# Shaping a nanobody interface against the toxin RelE

Target, the addiction module toxin RelE from Oceanicoccus sagamiensis (possibly a single domain of it): MKKFAFVNDAAEREYKGLPVDIQDEFGKDLRRIQYGQNPELVIRHLNSLGAGVVELKINGSPAFRCVYVVKYLDTVVVLHSFTKTTNGVDRQAMKVAEQRLKELKAAL

Starting nanobody (VHH): QVQLVESGGGLVQPGGRLRLSCAASGFTFSPRQMQWYRQSPGTERELVAAISRGKKNTDYGDSVKGRFTISRDNAKTTVYLEMNSLKPEDTATYYCSAVSDMPEYWGRGTQVTVSS

Residues are numbered sequentially along each chain, not by an antibody scheme. Every structure and outcome here is a computed view of the interface rather than a laboratory measurement.

The site centers on a target loop, N38 to V42, and the strand that follows through H45. From the binder's CDR1, the P31 backbone hydrogen-bonds to target N38, while Q33 rests against target V42 and bonds to the backbone of target I43. In CDR2, R53 forms a salt bridge with target E40, N57 bonds to that residue's backbone, and D59 pairs with target K57. In CDR3, V99 lies against target I43 and H45, and E104 hydrogen-bonds to the same histidine.

Each variant is built on and compared with the template, the best design so far.

## Around target V42 and I43

The variant G54->R/D59->Y is computed to be strongly unfavorable. In the template, binder G54 only grazes target E40, whereas D59 lies against target V42, forms the salt bridge with target K57 and hydrogen-bonds to target N59. The variant has no reliable predicted placement. Tyrosine cannot supply the charge that suits the lysine, a plausible cause, although the two replacements are not separated here.

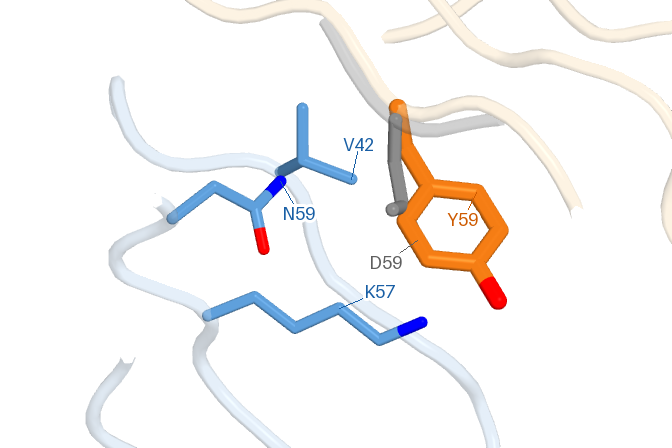
Binder D59->Y is laid onto the template's pose near target V42, K57 and N59, with the old side chain gray, the new one orange and target residues blue. The close-ups each come from a single predicted structure, whose polar contacts are dashed; only those that persist from model to model count as bonds in the text.

Q33->W/N57->Q also comes out as strongly unfavorable, and its binding mode is unresolved. Both original binder residues hydrogen-bond to target backbone, Q33 at I43 and N57 at E40, while resting on target V42 and L41 respectively. Such bonds demand precise reach, so either a bulky indole or a longer amide could spoil the fit.

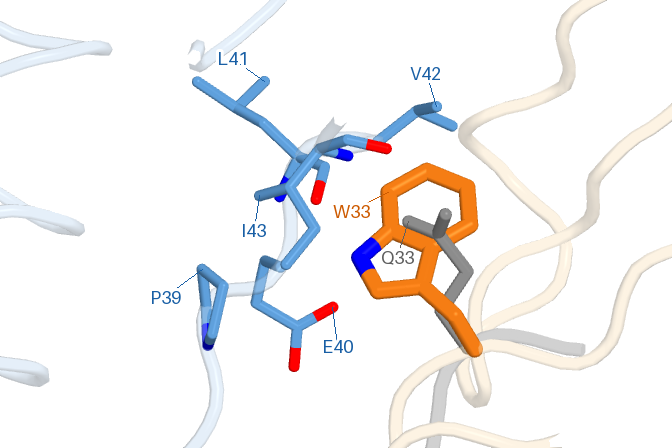
Binder Q33->W is overlaid on the template's pose beside target P39 through I43.

For A50->M/V99->W, the computed result is highly unfavorable. Binder A50 sits at the edge of target V42, and V99 fits against target I43 and H45. Both replacements add considerable volume. Crowding is a reasonable inference, but there is no trustworthy pose in which to check it.

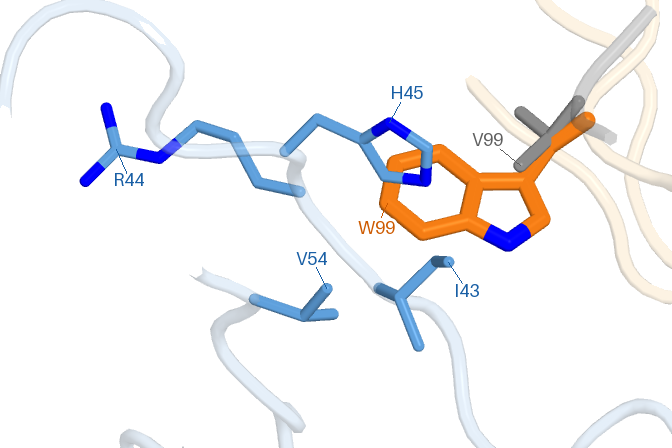
Binder V99->W is placed on the template's pose with target I43, R44, H45 and V54.

## CDR3 and the surface around target H45

On its own, D101->W is computed to be strongly unfavorable. Binder D101 has no persistent target contact in the starting design, yet with tryptophan the nanobody can no longer be placed with confidence. No lost contact explains this; the large ring system may fit poorly or alter the loop's shape.

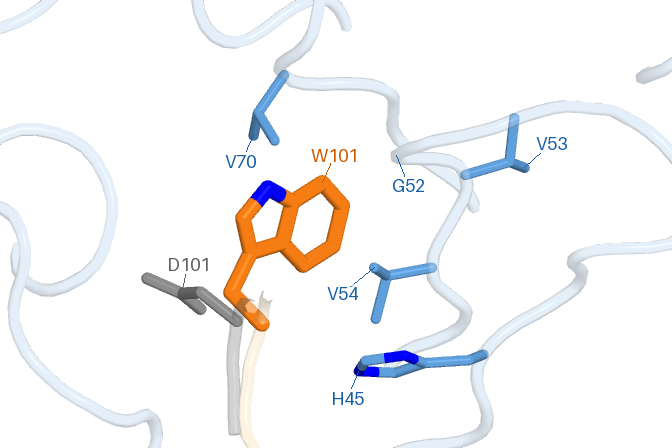
Binder D101->W is superposed on the template's pose near target H45, V54 and V70.

P103->E is computed to be favorable and is carried into the template. The binder's proline makes no lasting contact, and the glutamate only brushes target H45. Next door, binder E104 switches its hydrogen bond from target H45 to target N47. Because proline restricts the backbone, its replacement may let CDR3 settle differently, which would make the benefit largely indirect.

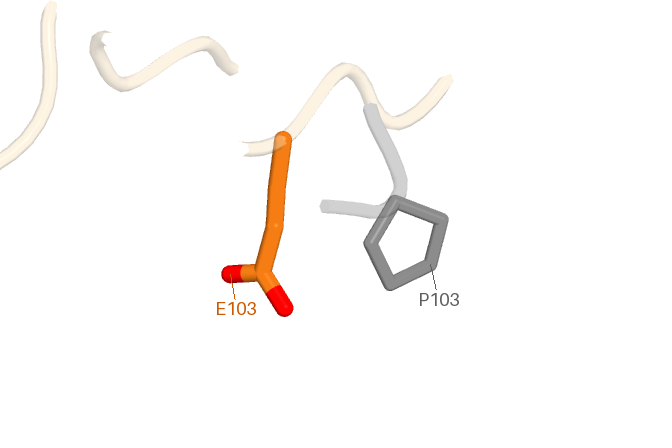
Binder P103->E is shown with no target residue close enough to draw.

The pair D101->F/M102->Y gives a favorable computed change, and both replacements join E103 in the template. Before this change, binder D101 loosely skirts a patch that includes target I33, N38, Y68 and V70. F101 settles against target I33, G36, Q37, N38 and V70, and its backbone hydrogen-bonds to target N38 and Y68. Binder Y102, like the methionine, only skims target H45 and V70, and the bond from the binder's T58 backbone to target N59 is lost. The contacts suggest that the ring suits this partly nonpolar patch, but neither replacement is tested alone.

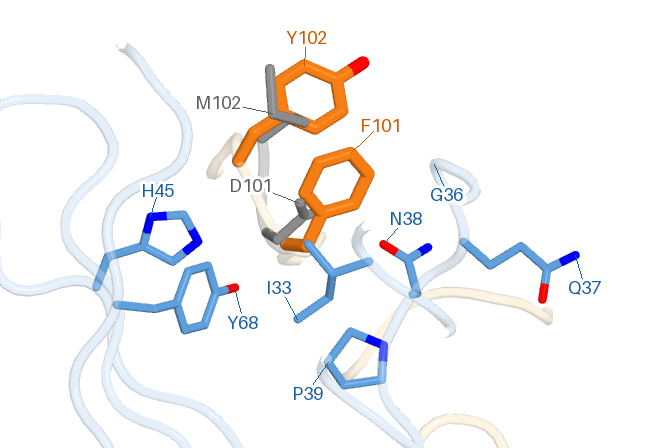
Binder D101->F/M102->Y appears with target I33, G36, Q37, N38, H45 and Y68.

V99->D/S100->L is strongly unfavorable in the computation, leaving no dependable pose. In the template, binder V99 covers target I43 and H45, and the S100 backbone bonds to that histidine. Aspartate would put a charge against a nonpolar side chain, while leucine might displace the bonded backbone. Either could account for the result.

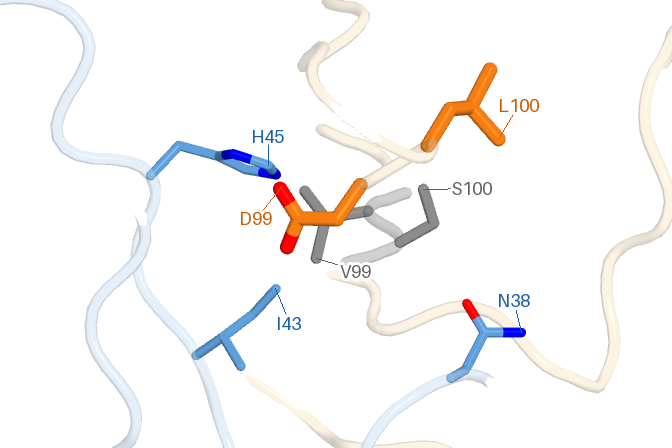
Binder V99->D/S100->L is shown with target N38, I43 and H45.

With V99->F/Y102->K, the prediction is again highly unfavorable. The variant gives up the valine's fit against target I43 and H45 and the tyrosine's light contact with target H45 and V70, and its placement is uncertain. Tryptophan, aspartate and phenylalanine at binder position 99 all accompany large losses. This suggests a need for a compact nonpolar residue, though each comes with a second replacement.

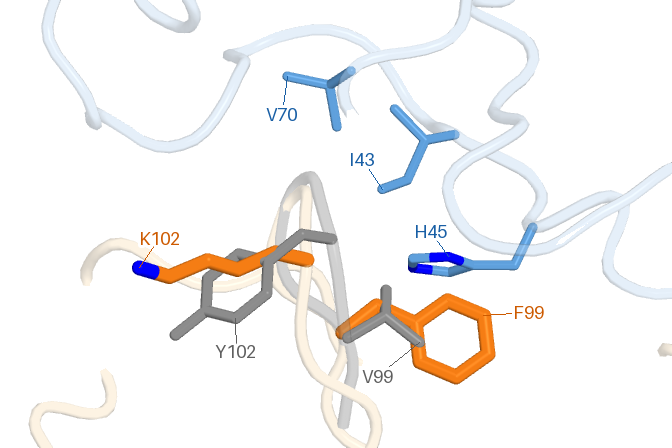
Binder V99->F/Y102->K is drawn beside target I43, H45 and V70.

Y102->D/E104->Q is computed to be roughly neutral, so the template stays. Binder D102 grazes target H45 and V70 just as the tyrosine does. Q104 still lies against target H45 but lacks the hydrogen bond to target N47. Elsewhere, binder Q33 and Q35 gain bonds to the backbone of target L41 and I43 respectively, which may offset that loss.

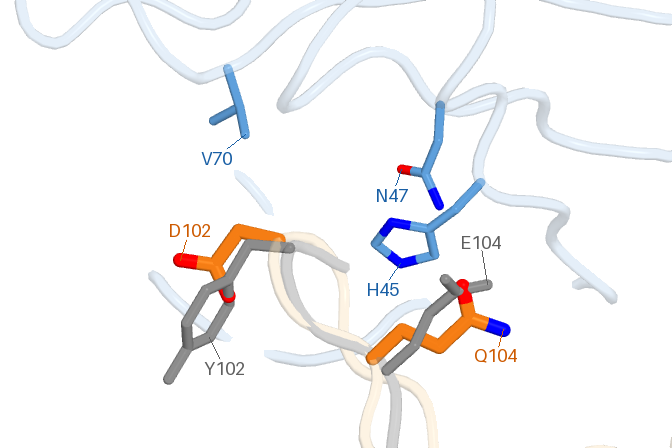
Binder Y102->D/E104->Q appears alongside target H45, N47 and V70.

A strongly unfavorable prediction follows E103->D/E104->N. Binder D103 makes only glancing contact with target H45 and N47. N104 loses the bond to target N47 and most of the contact with H45. The effects spread, as binder V99 loosens from target H45 and F101 from target I33 and G36, although the T58 bond to target N59 returns. The shorter side chains may lack the reach to keep CDR3 seated.

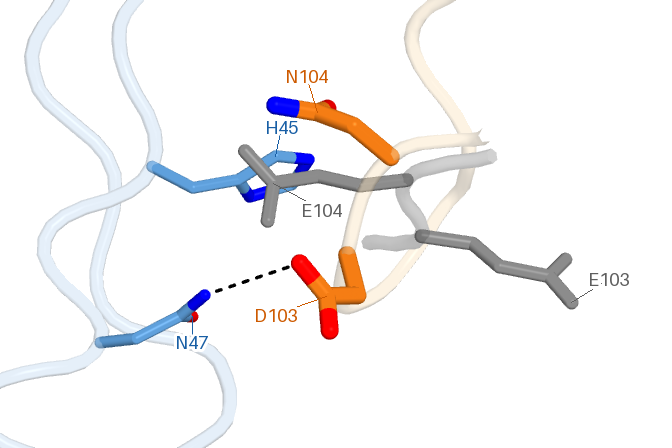
Binder E103->D/E104->N is shown next to target H45 and N47.

F101->M/E104->L is computed to be very unfavorable. Of the phenylalanine's contacts, binder M101 keeps only target G36, and the backbone bonds to target N38 and Y68 disappear. Binder L104 still rests on target H45, but its side chain cannot hydrogen-bond to target N47. Two CDR3 anchors seem to weaken together, and recovering the T58 bond to target N59 does not compensate.

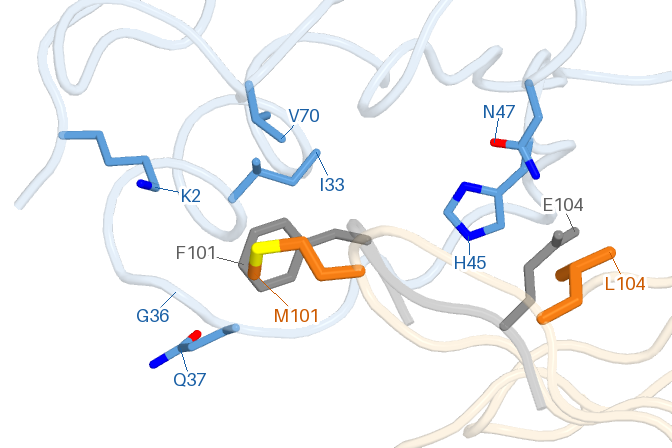
Binder F101->M/E104->L is drawn with target I33, G36, H45, N47 and V70.

## The target N38 to E40 loop and its surroundings

G54->R/F101->Y makes essentially no computed difference and is not retained. Binder R54 gains close contact and a salt bridge with target E40. Y101 preserves the backbone bonds to target N38 and Y68, stays against target I33, G36 and V70, and adds a hydrogen bond to target K2, while giving up close packing with target Q37 and N38. Added polar contacts thus bring no net gain. Tolerance of R54 here points toward D59->Y as the problem in G54->R/D59->Y, though the templates differ.

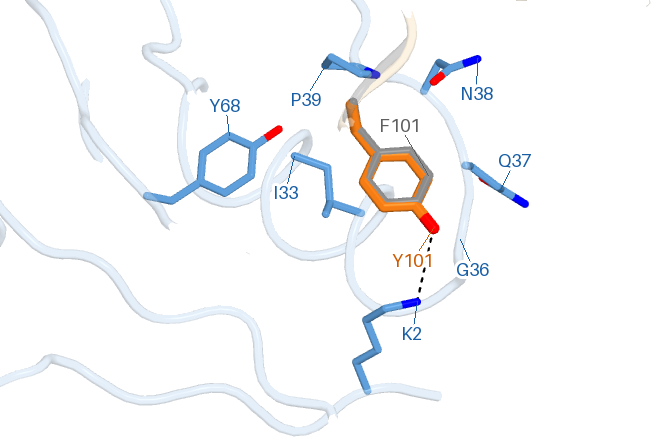
Binder F101->Y is shown among target K2, I33, G36, N38 and Y68.

The computation finds R53->G/E104->D strongly unfavorable. Glycine removes the binder's packing and salt bridge with target E40, and D104 bonds to target H45 instead of N47. Binder P31 loses its bond to target N38, V99 its packing with target H45 and F101 its packing with target I33, although the F101 backbone gains a bond to target H45. The two long, charged side chains may help position the loops, but their shares cannot be separated.

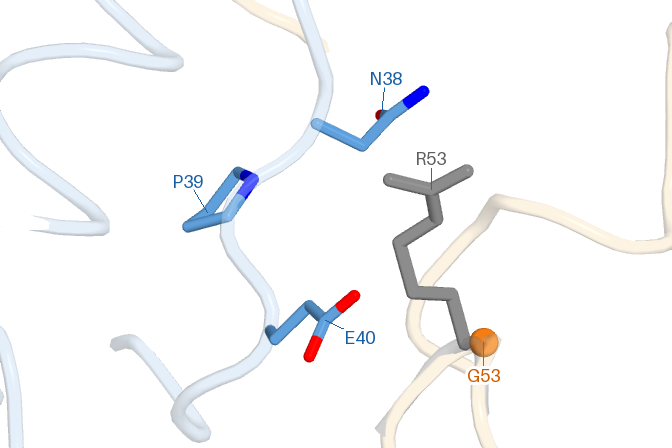
Binder R53->G appears beside target N38, P39 and E40.

The single replacement F101->K is computed to be highly unfavorable. The template's phenylalanine lies against a patch that includes target I33 and V70, and with lysine no convincing complex emerges. A long, positively charged side chain probably suits this partly nonpolar surface poorly, especially with target K2 nearby.

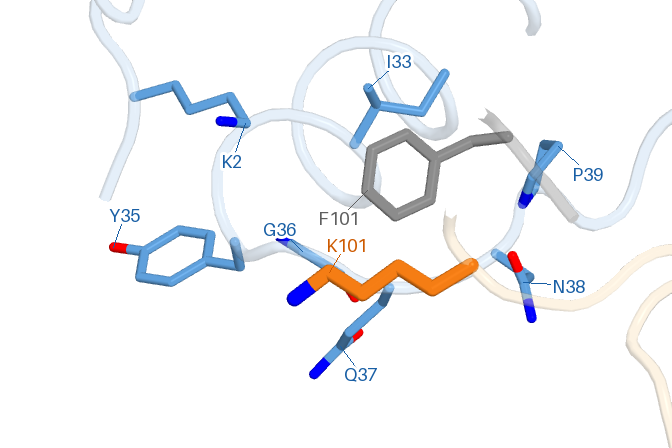
Binder F101->K is laid onto the template's pose near target K2, I33, G36 and N38.

P31->D/F101->N is computed to be favorable, and the template now carries D31, N101, Y102 and E103. Binder D31 retains the backbone bond to target N38 and adds a side-chain bond to it. N101 covers less surface than the ring, but keeps contact with target I33 and the backbone bond to target N38, and now bonds to target Y68 through its side chain. The binder's T58 bond to target N59 also returns. An aromatic residue is therefore not required at 101. Well-placed polar groups may make up for lost packing, though the gain belongs to the pair.

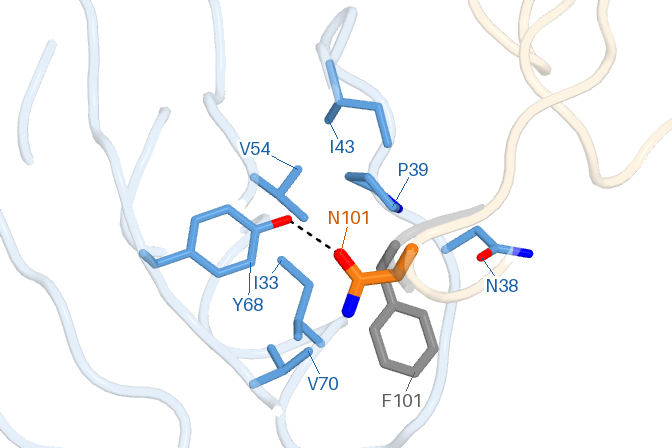
Binder F101->N is shown with target I33, N38, P39, Y68 and V70.

## The flanks at target E40 and N47

For S52->Y/E104->S, the computed outcome is strongly unfavorable, with no credible placement. Binder S52 lies just within reach of target E40 and V42, where a tyrosine may be too large. Serine at binder position 104 is probably too short to reproduce the glutamate's contact with target H45 and bond to target N47.

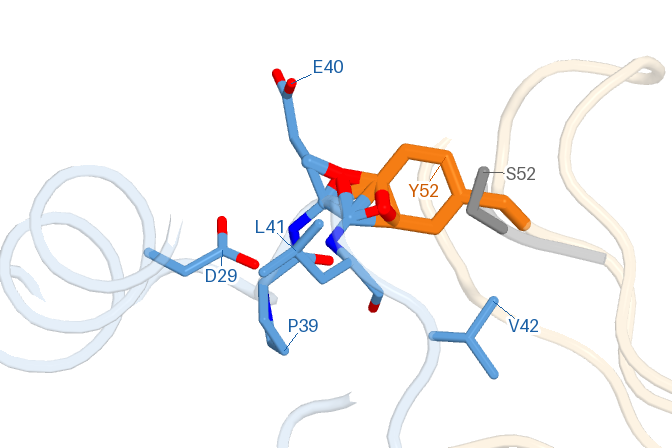
Binder S52->Y is drawn near target D29, P39, E40, L41 and V42.

Taken alone, E104->Q is computed to be unfavorable. The binder's glutamine loses the bond to target N47 and only brushes target H45, while D31 loses its side-chain bond to target N38. New bonds from binder Q33 and Q35 to the backbone of target L41 and I43, and contact between Y102 and target K2, do not make up the difference. Since glutamine has nearly the same reach, the carboxylate itself appears to matter. The earlier neutral result with Q104 involves D102 and a different template, so the cost may depend on context.

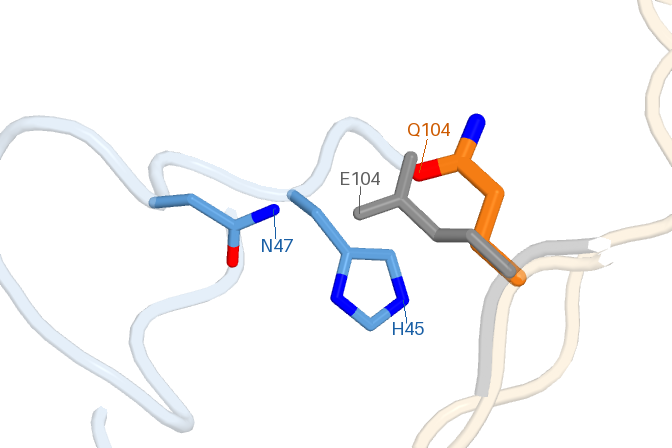
Binder E104->Q appears with target H45 and N47.

R53->N/N57->M yields a strongly unfavorable prediction. In the template, binder R53 bonds to the backbone of target N38 and P39 and pairs with target E40, despite the like charge of target R32 nearby. N53 merely grazes target P39. Binder M57 stays against target L41 but loses the bond to the target E40 backbone. The bonds from the D31 side chain to target N38 and from T58 to target N59 also go. Binder Q33 and Q35 gain bonds to target backbone, apparently too little to replace the CDR2 network.

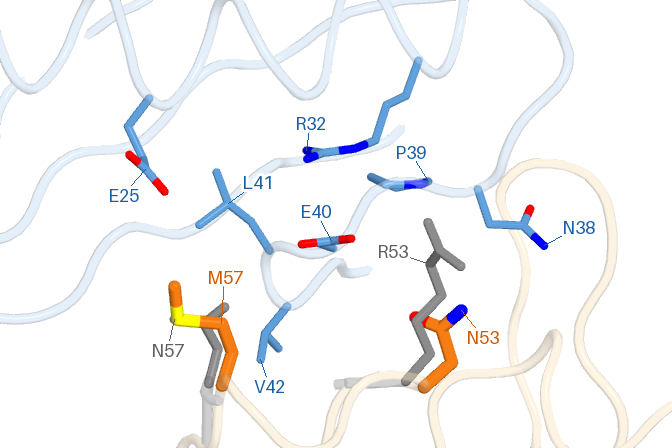
Binder R53->N/N57->M is shown with target R32, N38, P39, E40 and L41.

## The whole interface

The best design carries P31->D/D101->N/M102->Y/P103->E relative to the start. It is computed to be far more favorable than the starting nanobody, and its interface is predicted with confidence.

Its sequence: QVQLVESGGGLVQPGGRLRLSCAASGFTFSDRQMQWYRQSPGTERELVAAISRGKKNTDYGDSVKGRFTISRDNAKTTVYLEMNSLKPEDTATYYCSAVSNYEEYWGRGTQVTVSS

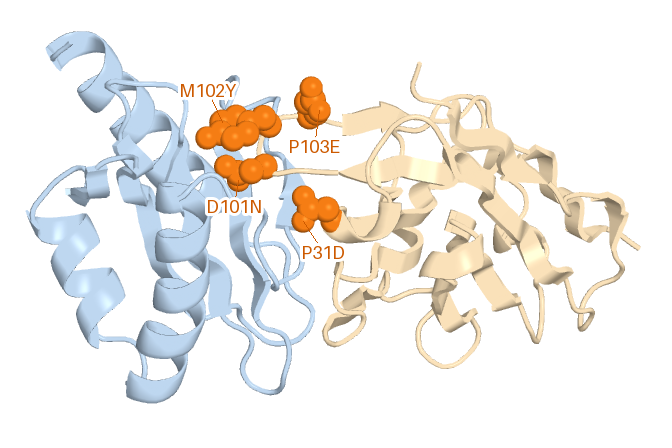
The whole final complex shows the target in pale blue and the binder in pale orange, with side chains that differ from the start as orange spheres.

The predictions favor a binder that follows the target from N38 to N47 with polar groups of suitable reach and compact packing. In CDR1, that means an aspartate at 31 bonding to target N38 and a glutamine at 33 reaching the target I43 backbone. In CDR2, it means a long cation at 53 for target E40, a short amide at 57 for the E40 backbone and an acid at 59 for target K57. Most of these preferences are inferred from paired replacements.

In CDR3, the predictions favor a small nonpolar residue at 99 against target I43, glutamate over proline at 103, and glutamate at 104 to span target H45 and N47. Binder position 101 accommodates asparagine, phenylalanine or tyrosine, all of which touch target I33 and bond to target N38 and Y68. Position 102, where tyrosine rests on target V70, seems less demanding.

The predictions argue against tryptophan or lysine at binder position 101, shortening residues 53 or 104, and, less certainly, adding bulk at 33, 50, 52 or 99. They favor preserving these anchors over trading them for new contacts elsewhere.